Editing a minibinder against a Streptomyces Ig-like domain-containing protein

The target was an Ig-like domain-containing protein from Streptomyces, possibly a single domain of it.

Target sequence: MMGFLVGPGAVSAHAAANCSGNQHLHFQPGLKLQPVEPPNSQLPKVKVSTDGGTYSCPLPLGESMTVTSVSIDVFASCVTSRDPDGTIVLNWPQAHAQGDKTSTIKVASFGISNGPSSGSKLIIIGGDVQSGRFTGQKATIQVTATASDTTKCQTSQGLQDLTGVATAVFT

Starting binder sequence: NEEFERSRALITKQSTKNVKFLVASHRESMKTASPEEREMYQRSFEEALAQFKQIPEAQMRQVAEAERQ

Predicted complex (target, then binder):
């Protein structure tokens, strides 16, 4: 297993792709700090989508990448999550073969952990590339939410929209 | 070689964009921050800024390793 980026300073030893950029995520309903009132402290089912994400990738050398679709159902709050199900679709506009111009990721994990800075959170999405470029590889997308984002978890609407600095790594 | 230099240039360009985005986002958040929120937002911003320096460093190491091979 190659190293995965967990947090901004993590080092991936061998990656087919290593990208950074900005990623938008939309949560419906918004993520809240606590899941629910007792006795039903059950996590709500949240639909995760995106208005887009754009990345520059030093690997593959000199490429760009965009995330065009996020469609995930997950039981989640701002502090924990379980049972993600869905897909992420990306474009690789500089790939040579037409079949390599997209990747489709089957989501296998969706995590929310404390970021390395006070009040920040990392949203970490992992999955397997099911089709297109890098089929058979693992993909990890990390999105940083700062304290100004995470304080929205305490509002009645919750955290509905997050645009953060993100990394995407394929191994 | 040209492709490795292009990748290094992309690392730097994207790092600059990430910092600019963080600064702009911080500015917007501070416009409506309560007195209680301002100190927390400032600390979170400063820590995030420091962390974002680590991304280009890790990416530069990967490009250098690829070039040696």

All structures and outcomes here were computed rather than measured, so experiments might show something different.

Round 1 made the edit Tyr41→Ser in the binder's second helix, where the tyrosine lay against target Ala147, Ser148 and Thr151 and hydrogen-bonded to Thr151. Predicted binding was weaker than for the reference, meaning the best design so far, here the starting one. The variant could not be placed on the target with confidence. Serine keeps a hydroxyl, but probably lacked the reach and broad ring surface that this patch needed. Tyr41 stayed.

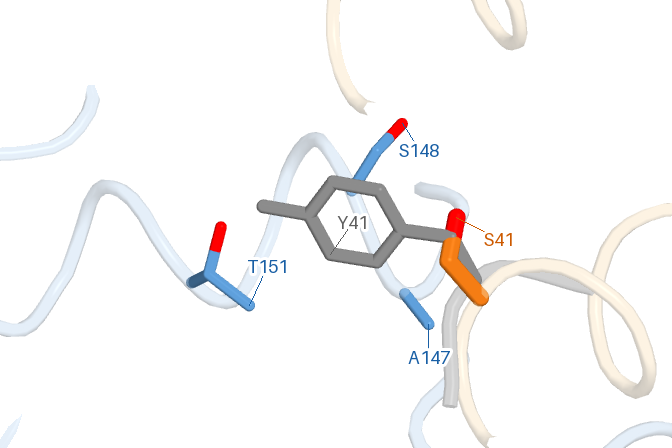
Tyr41→Ser beside target Ala147, Ser148 and Thr151, with the old side chain in gray, the new one in orange and target residues in blue. In every panel, a dashed line is a polar contact in that particular model; some don't hold up in repeat predictions, and the text doesn't count them.

Round 2 paired Ile11→Leu in the first helix with Pro56→Phe in the second. Ile11 rested on target Pro58, while binder Pro56 had no lasting contact. Predicted affinity increased, and both edits entered the reference. Leu11 reached target Ser56 as well as Pro58, and binder Ser7 moved from target Pro58 to Leu61, giving up a hydrogen bond. Phe56 made no steady contact. Leucine may have fitted better, or removing a proline may have steadied the helix; the round could not separate these effects.

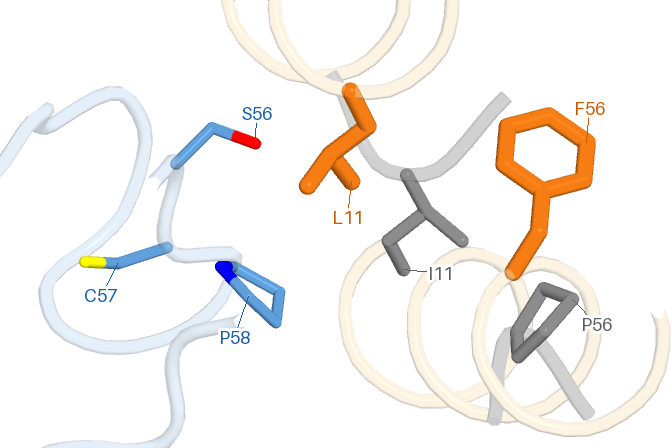
Ile11→Leu and Pro56→Phe, with target Ser56, Cys57 and Pro58.

Round 3 tried Met40→Leu at a second-helix position touching target Ser118 and Ala147. By the model, this design was more likely to bind, and it became the reference. Leucine touched the same residues, and some packing elsewhere was lost, so the contacts did not explain the gain. One possibility is that the less flexible leucine had less freedom to lose on binding.

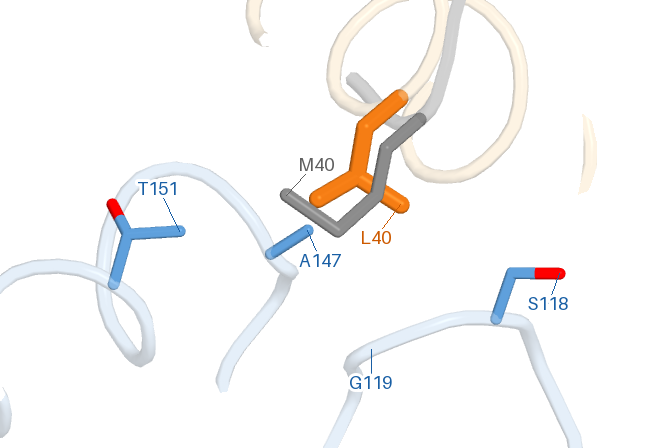
Met40→Leu near target Ser118, Gly119, Ala147 and Thr151.

Round 4 combined Phe4→Gln in the first helix with Ile55→Ala in the second. Phe4 leaned on target Leu61, and Ile55 grazed target Ser20, Val165 and Thr167. Predicted binding was much weaker, and neither edit was kept. No reliable bound arrangement emerged. Both edits removed hydrophobic surface, which plausibly mattered, though either could have been responsible.

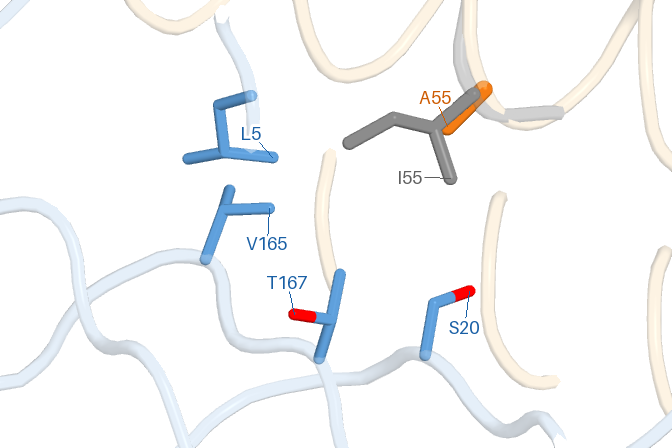
Ile55→Ala laid onto the earlier design's pose, with target Leu5, Ser20, Val165 and Thr167.

Round 5 changed the first helix with Leu11→Lys, Phe21→Tyr and Ser29→Ala. On the target, Leu11 contacted Ser56 and Pro58, Phe21 contacted Thr163, and Ser29 just reached Ser148. The model rated the variant far less likely to bind and could not settle on a placement, so the reference stood. Putting a charge where leucine had covered a proline ring was a reasonable suspect, but that edit was not isolated.

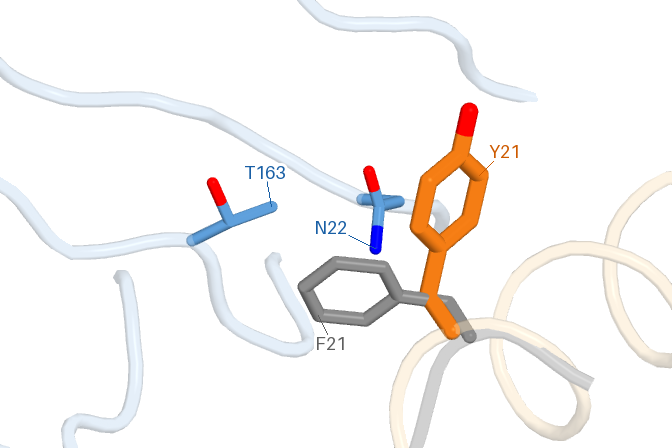
Phe21→Tyr laid onto the earlier design's pose, with target Asn22 and Thr163.

Round 6 shortened a second-helix side chain through Gln59→Asn. The glutamine hydrogen-bonded to target Ser20 and lay against target Pro58. Predicted affinity was essentially unchanged, and the reference kept Gln59. Asparagine made both interactions too, suggesting that an amide one carbon shorter could serve in this setting.

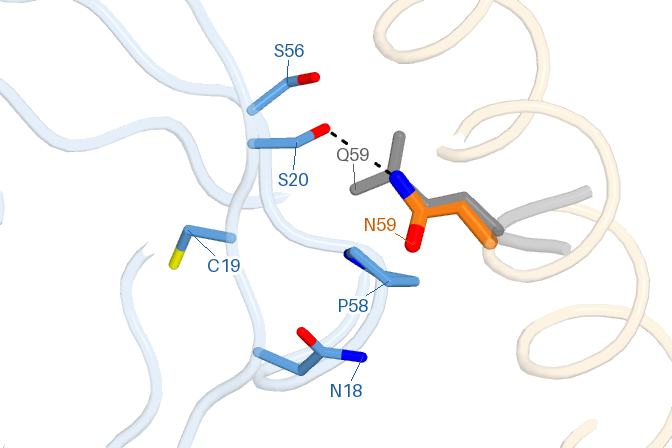
Gln59→Asn among target Asn18, Ser20, Ser56 and Pro58.

Round 7 introduced Gln51→Tyr in the second helix, where glutamine only brushed target Pro116 and Thr144. Predicted binding grew stronger, and the edit was carried forward. Tyr51 settled against target Pro116. Nearby, binder Arg43 gained contact with target Ser118, and binder Ser44 hydrogen-bonded to target Ser117 and the backbone of Ser118. Aromatic rings pair well with proline, and this pairing probably helped seat the helix along the target loop.

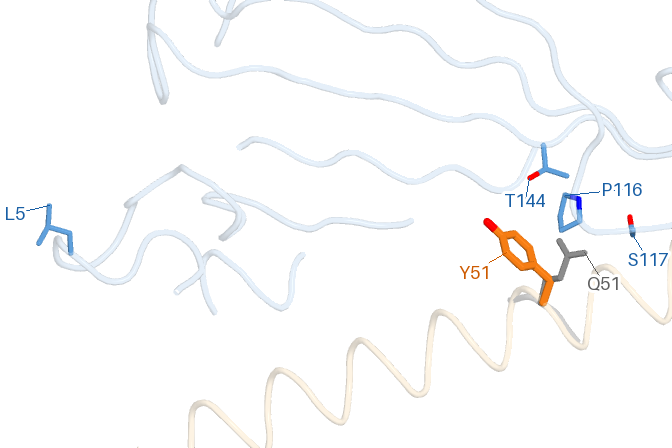
Gln51→Tyr with target Leu5, Pro116, Ser117 and Thr144.

Round 8 brought together Glu3→Tyr and Phe21→Met in the first helix and Tyr51→Leu in the second. The old residues touched target Leu61, Thr163 and Pro116, respectively. Predicted affinity decreased sharply, and the edits were dropped. On the target, Tyr3 only skimmed Leu61, Met21 shifted to Asn22, and Leu51 still met Pro116. Binder Ser44 lost its hydrogen bond to target Ser117, and binder Leu22 left target Val165. Losing the ring at position 51 may have loosened the hold on the loop, although the other edits could share the blame.

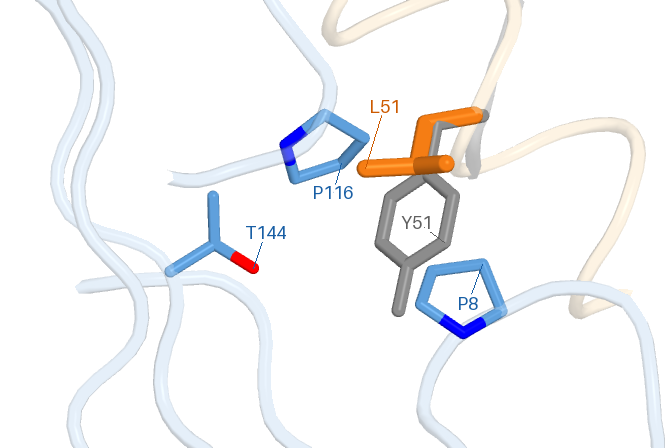
Tyr51→Leu with target Pro8, Pro116 and Thr144.

Round 9 made Glu47→Gln and Gln62→His in the second helix. Glu47 touched target Ser117 and hydrogen-bonded to the side chain and backbone of Ser118; Gln62 hydrogen-bonded to target Asn18 and touched Pro58. Binding was predicted to be much weaker, leaving the reference as it was. Gln47 preserved the glutamate's contacts, whereas His62 lay against target Pro58 and Leu59 without the Asn18 bond. That loss may have mattered, as may the missing charge at position 47, since an amide generally accepts hydrogen bonds less strongly than a carboxylate.

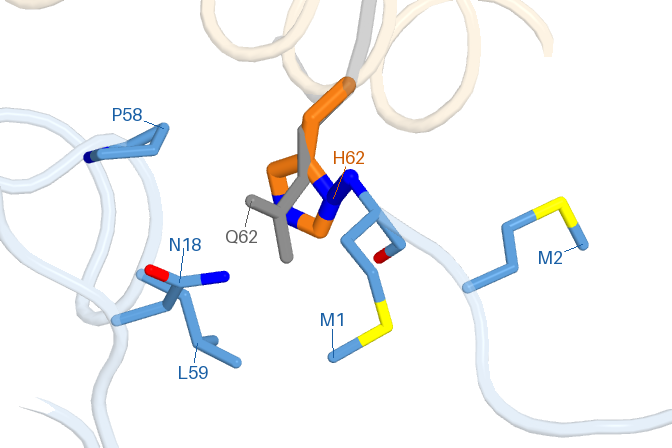
Gln62→His near target Asn18, Pro58 and Leu59.

Round 10 placed Asn18→Met and Ser25→Lys in the first helix. The binder's Asn18 hydrogen-bonded to the backbone of target Gly21, while Ser25 had no consistent partner. The model judged the result more likely to bind, making it the reference. Met18 spread over target Gly21, Asn22 and Val165. Lys25 formed a salt bridge with target Asp149 and a hydrogen bond to the backbone of Thr163. Together, the nonpolar packing and the charge pair apparently outweighed losses elsewhere, including binder Ser29's hydrogen bond to target Ser148.

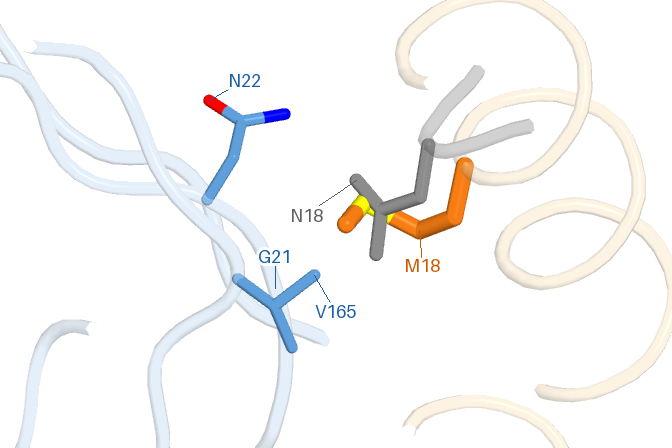
Asn18→Met with target Gly21, Asn22 and Val165.

Round 11 tested Arg6→Lys in the first helix with Ile55→Gln and Arg61→Gln in the second. Arg6 lightly touched target Leu61 and Gly62, Ile55 grazed target Ser20, Val165 and Thr167, and Arg61 had no stable contact. Predicted affinity decreased, and nothing was kept. Lys6 and Gln61 held no target partner, Gln55 just reached target Ala10, and binder Met18 slipped off target Gly21 and Asn22. That disturbed packing might explain the decline, but could not be assigned to one edit.

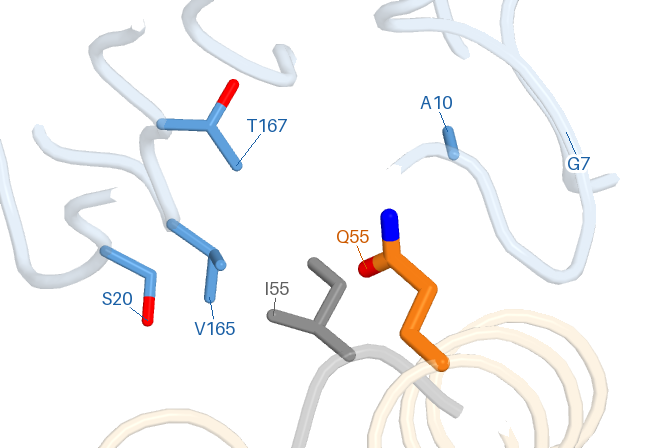
Ile55→Gln with target Ala10, Ser20, Val165 and Thr167.

Round 12 joined Lys25→Thr to the second-helix edit Ala58→Gln. Lys25 engaged target Asp149 and the Thr163 backbone, and Ala58 skirted target Gly9, Ala10 and Val11. The design was far less likely to bind, by the model, and was set aside. Gln58 rested on target Val11, but Thr25 had no steady contact, and binder Met18, Phe21 and Arg43 each lost some packing. The likeliest cause was that short, neutral threonine could not replace the salt bridge.

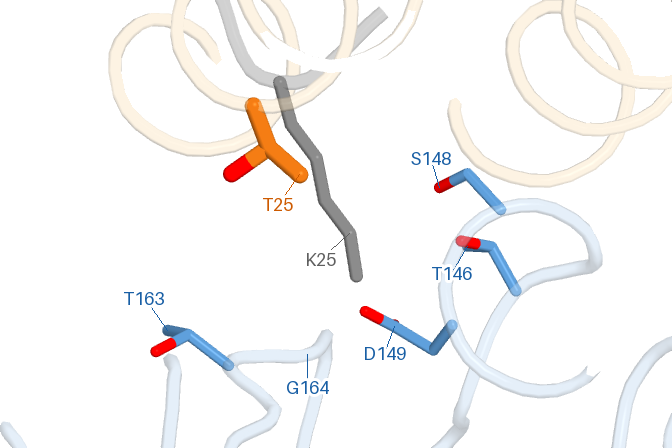
Lys25→Thr with target Thr146, Asp149 and Thr163.

Round 13 made Phe4→Leu alone, near the start of the first helix, where the ring met target Leu61. Predicted binding weakened, so Phe4 remained. Leu4 managed only a glancing contact with target Leu59, although binder Ala58 picked up target Val11. Hydrophobic character alone seemed insufficient here, with the ring's size probably needed to reach Leu61.

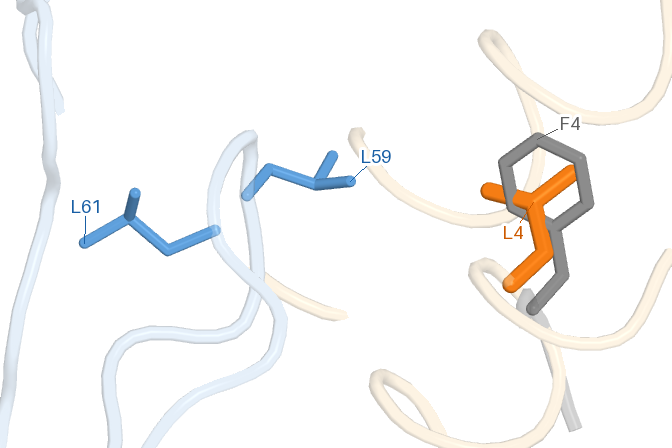
Phe4→Leu beside target Leu59 and Leu61.

Round 14 combined Met18→Ile with Val63→Ile, late in the second helix. Met18 covered target Gly21, Asn22 and Val165, and Val63 touched target Pro58. Predicted affinity stayed about level, and the reference was retained. Ile18 kept only Gly21, and Ile63 still met Pro58. Binder Leu11 lost its contact with that proline, while binder Gln14 gained a hydrogen bond to the backbone of target Thr54, perhaps offsetting the reduced packing.

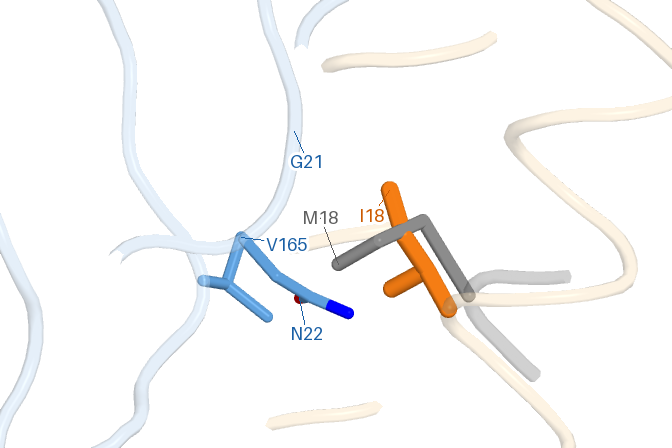
Met18→Ile with target Gly21, Asn22 and Val165.

Round 15 applied Ile55→Gln by itself, replacing the residue that lightly contacted target Ser20, Val165 and Thr167. The model found the variant less likely to bind, and Ile55 stayed. Gln55 only brushed Thr167, while binder Leu10 lost target Glu63 and binder Met18 lost target Asn22. This edit alone could therefore have accounted for round 11. Despite its faint contacts, the bulky nonpolar isoleucine may have supported the surrounding packing, which would also fit the alanine result in round 4.

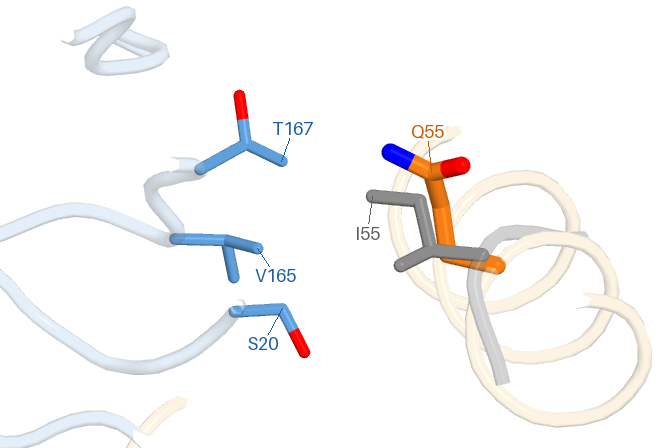
Ile55→Gln beside target Ser20, Val165 and Thr167.

Round 16 made Leu22→Met and Lys25→Phe in the first helix and Gln54→Phe in the second. Leu22 sat against target Val165, Lys25 bonded to target Asp149 and Thr163, and Gln54 had no regular partner. A large decrease in predicted affinity followed, and the edits were discarded. The model gave no dependable placement. Phenylalanine can supply neither of lysine's polar interactions, so position 25 was again a plausible cause.

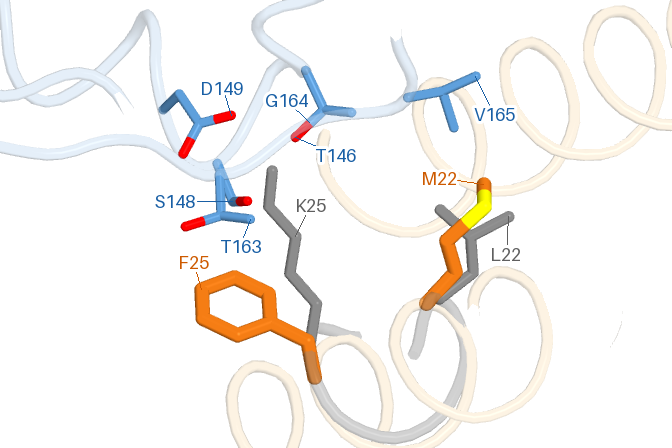
Lys25→Phe and Leu22→Met laid onto the earlier design's pose, with target Asp149, Thr163 and Val165.

Round 17 paired Gln59→Asn with Gln62→Met. Gln59 hydrogen-bonded to target Ser20 and touched Pro58; in this reference, Gln62 only skimmed target Val11, Ser12, Asn18 and Leu59. Predicted binding was weaker, and both glutamines stayed. The new side chains both lay against target Val11, and position 59 lost its former partners. Because Gln59→Asn had been neutral in an earlier reference, the methionine or the combination was the more probable cause.

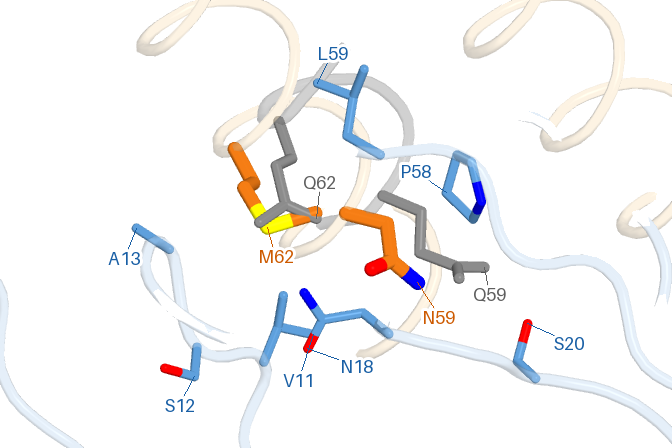
Gln59→Asn and Gln62→Met with target Val11, Asn18, Ser20 and Pro58.

Round 18 introduced Ser7→Ala and Phe21→Asn in the first helix and Ala48→Met in the second. Ser7 touched target Leu61 and hydrogen-bonded to the Gly62 backbone, Phe21 lay on target Thr163 and Gly164, and Ala48 scarcely reached target Ser117 and Thr146. Predicted affinity increased, and all three entered the reference. Ala7 kept target Leu61, Asn21 hydrogen-bonded to target Asn22, and Met48 extended across target Pro116, Ser117 and Thr144. Methionine plausibly filled space that alanine had left open, and asparagine suited its polar neighbor, but no edit could be credited alone.

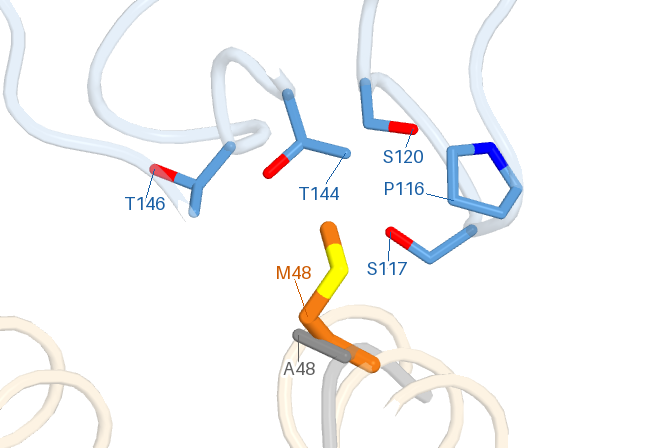
Ala48→Met with target Pro116, Ser117, Thr144 and Thr146.

Round 19 tried Gln54→Phe alone, where the second-helix glutamine now grazed target Pro8. Predicted binding was about the same, and Gln54 stayed. Phe54 found no steady partner, and binder Met48 lost contact with target Thr144. The position appeared peripheral, which suggested that the drop in round 16 had come from the other edits.

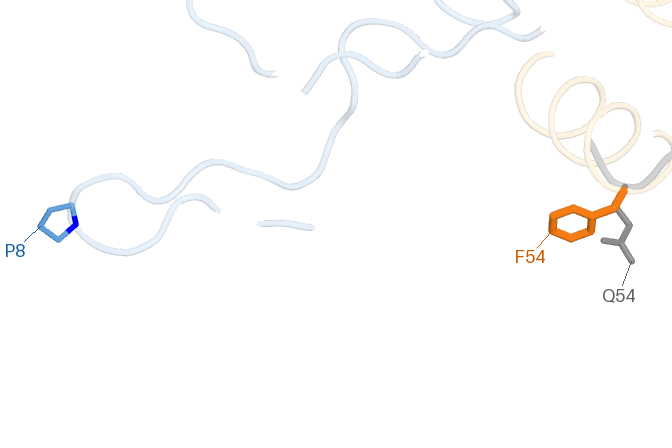
Gln54→Phe near target Pro8.

The best design overall came from round 18, with a confidently modelled interface and much stronger predicted binding than the start. It carried Ser7→Ala, Ile11→Leu, Asn18→Met, Phe21→Asn, Ser25→Lys, Met40→Leu, Ala48→Met, Gln51→Tyr and Pro56→Phe.

Final binder sequence: NEEFERARALLTKQSTKMVKNLVAKHRESMKTASPEERELYQRSFEEMLAYFKQIFEAQMRQVAEAERQ

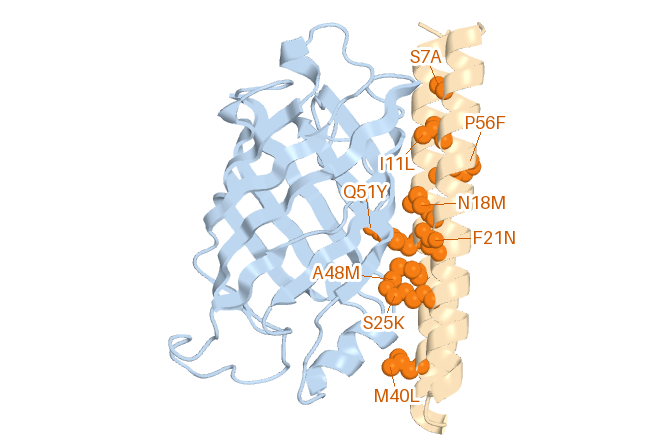
The whole final complex, with the target in pale blue, the binder in pale orange and side chains that differ from the start as orange spheres.

Along the first helix, the predictions favored nonpolar side chains against the target's Ser56, Pro58 and Leu61 region: an aromatic ring at binder position 4, accompanied by Ala7, Leu10 and Leu11. Binder Gln14 added hydrogen bonds to target Thr54 and Ser56. Farther along, the favored designs had methionine or isoleucine at 18 over target Gly21, asparagine at 21 facing target Asn22, and a long, positive lysine at 25 reaching target Asp149, though these were only tested alongside other edits.

Along the second helix, the predictions favored Leu40 and Tyr41 against target Ala147, and large side chains, Met48 and Tyr51, against target Pro116. Binder Ser44 and Glu47 supplied hydrogen bonds to the target's Ser117 and Ser118 loop, while amides at 59 and 62 met target Ser20 and Asn18.

The clearest things to avoid, each predicted to weaken binding by itself, were trading the ring of binder Phe4 or Tyr41 for a smaller side chain and making Ile55 polar. Less certainly, the combined edits argued against removing Lys25, placing a charge at 11, losing the ring at 51, or replacing Glu47 and Gln62.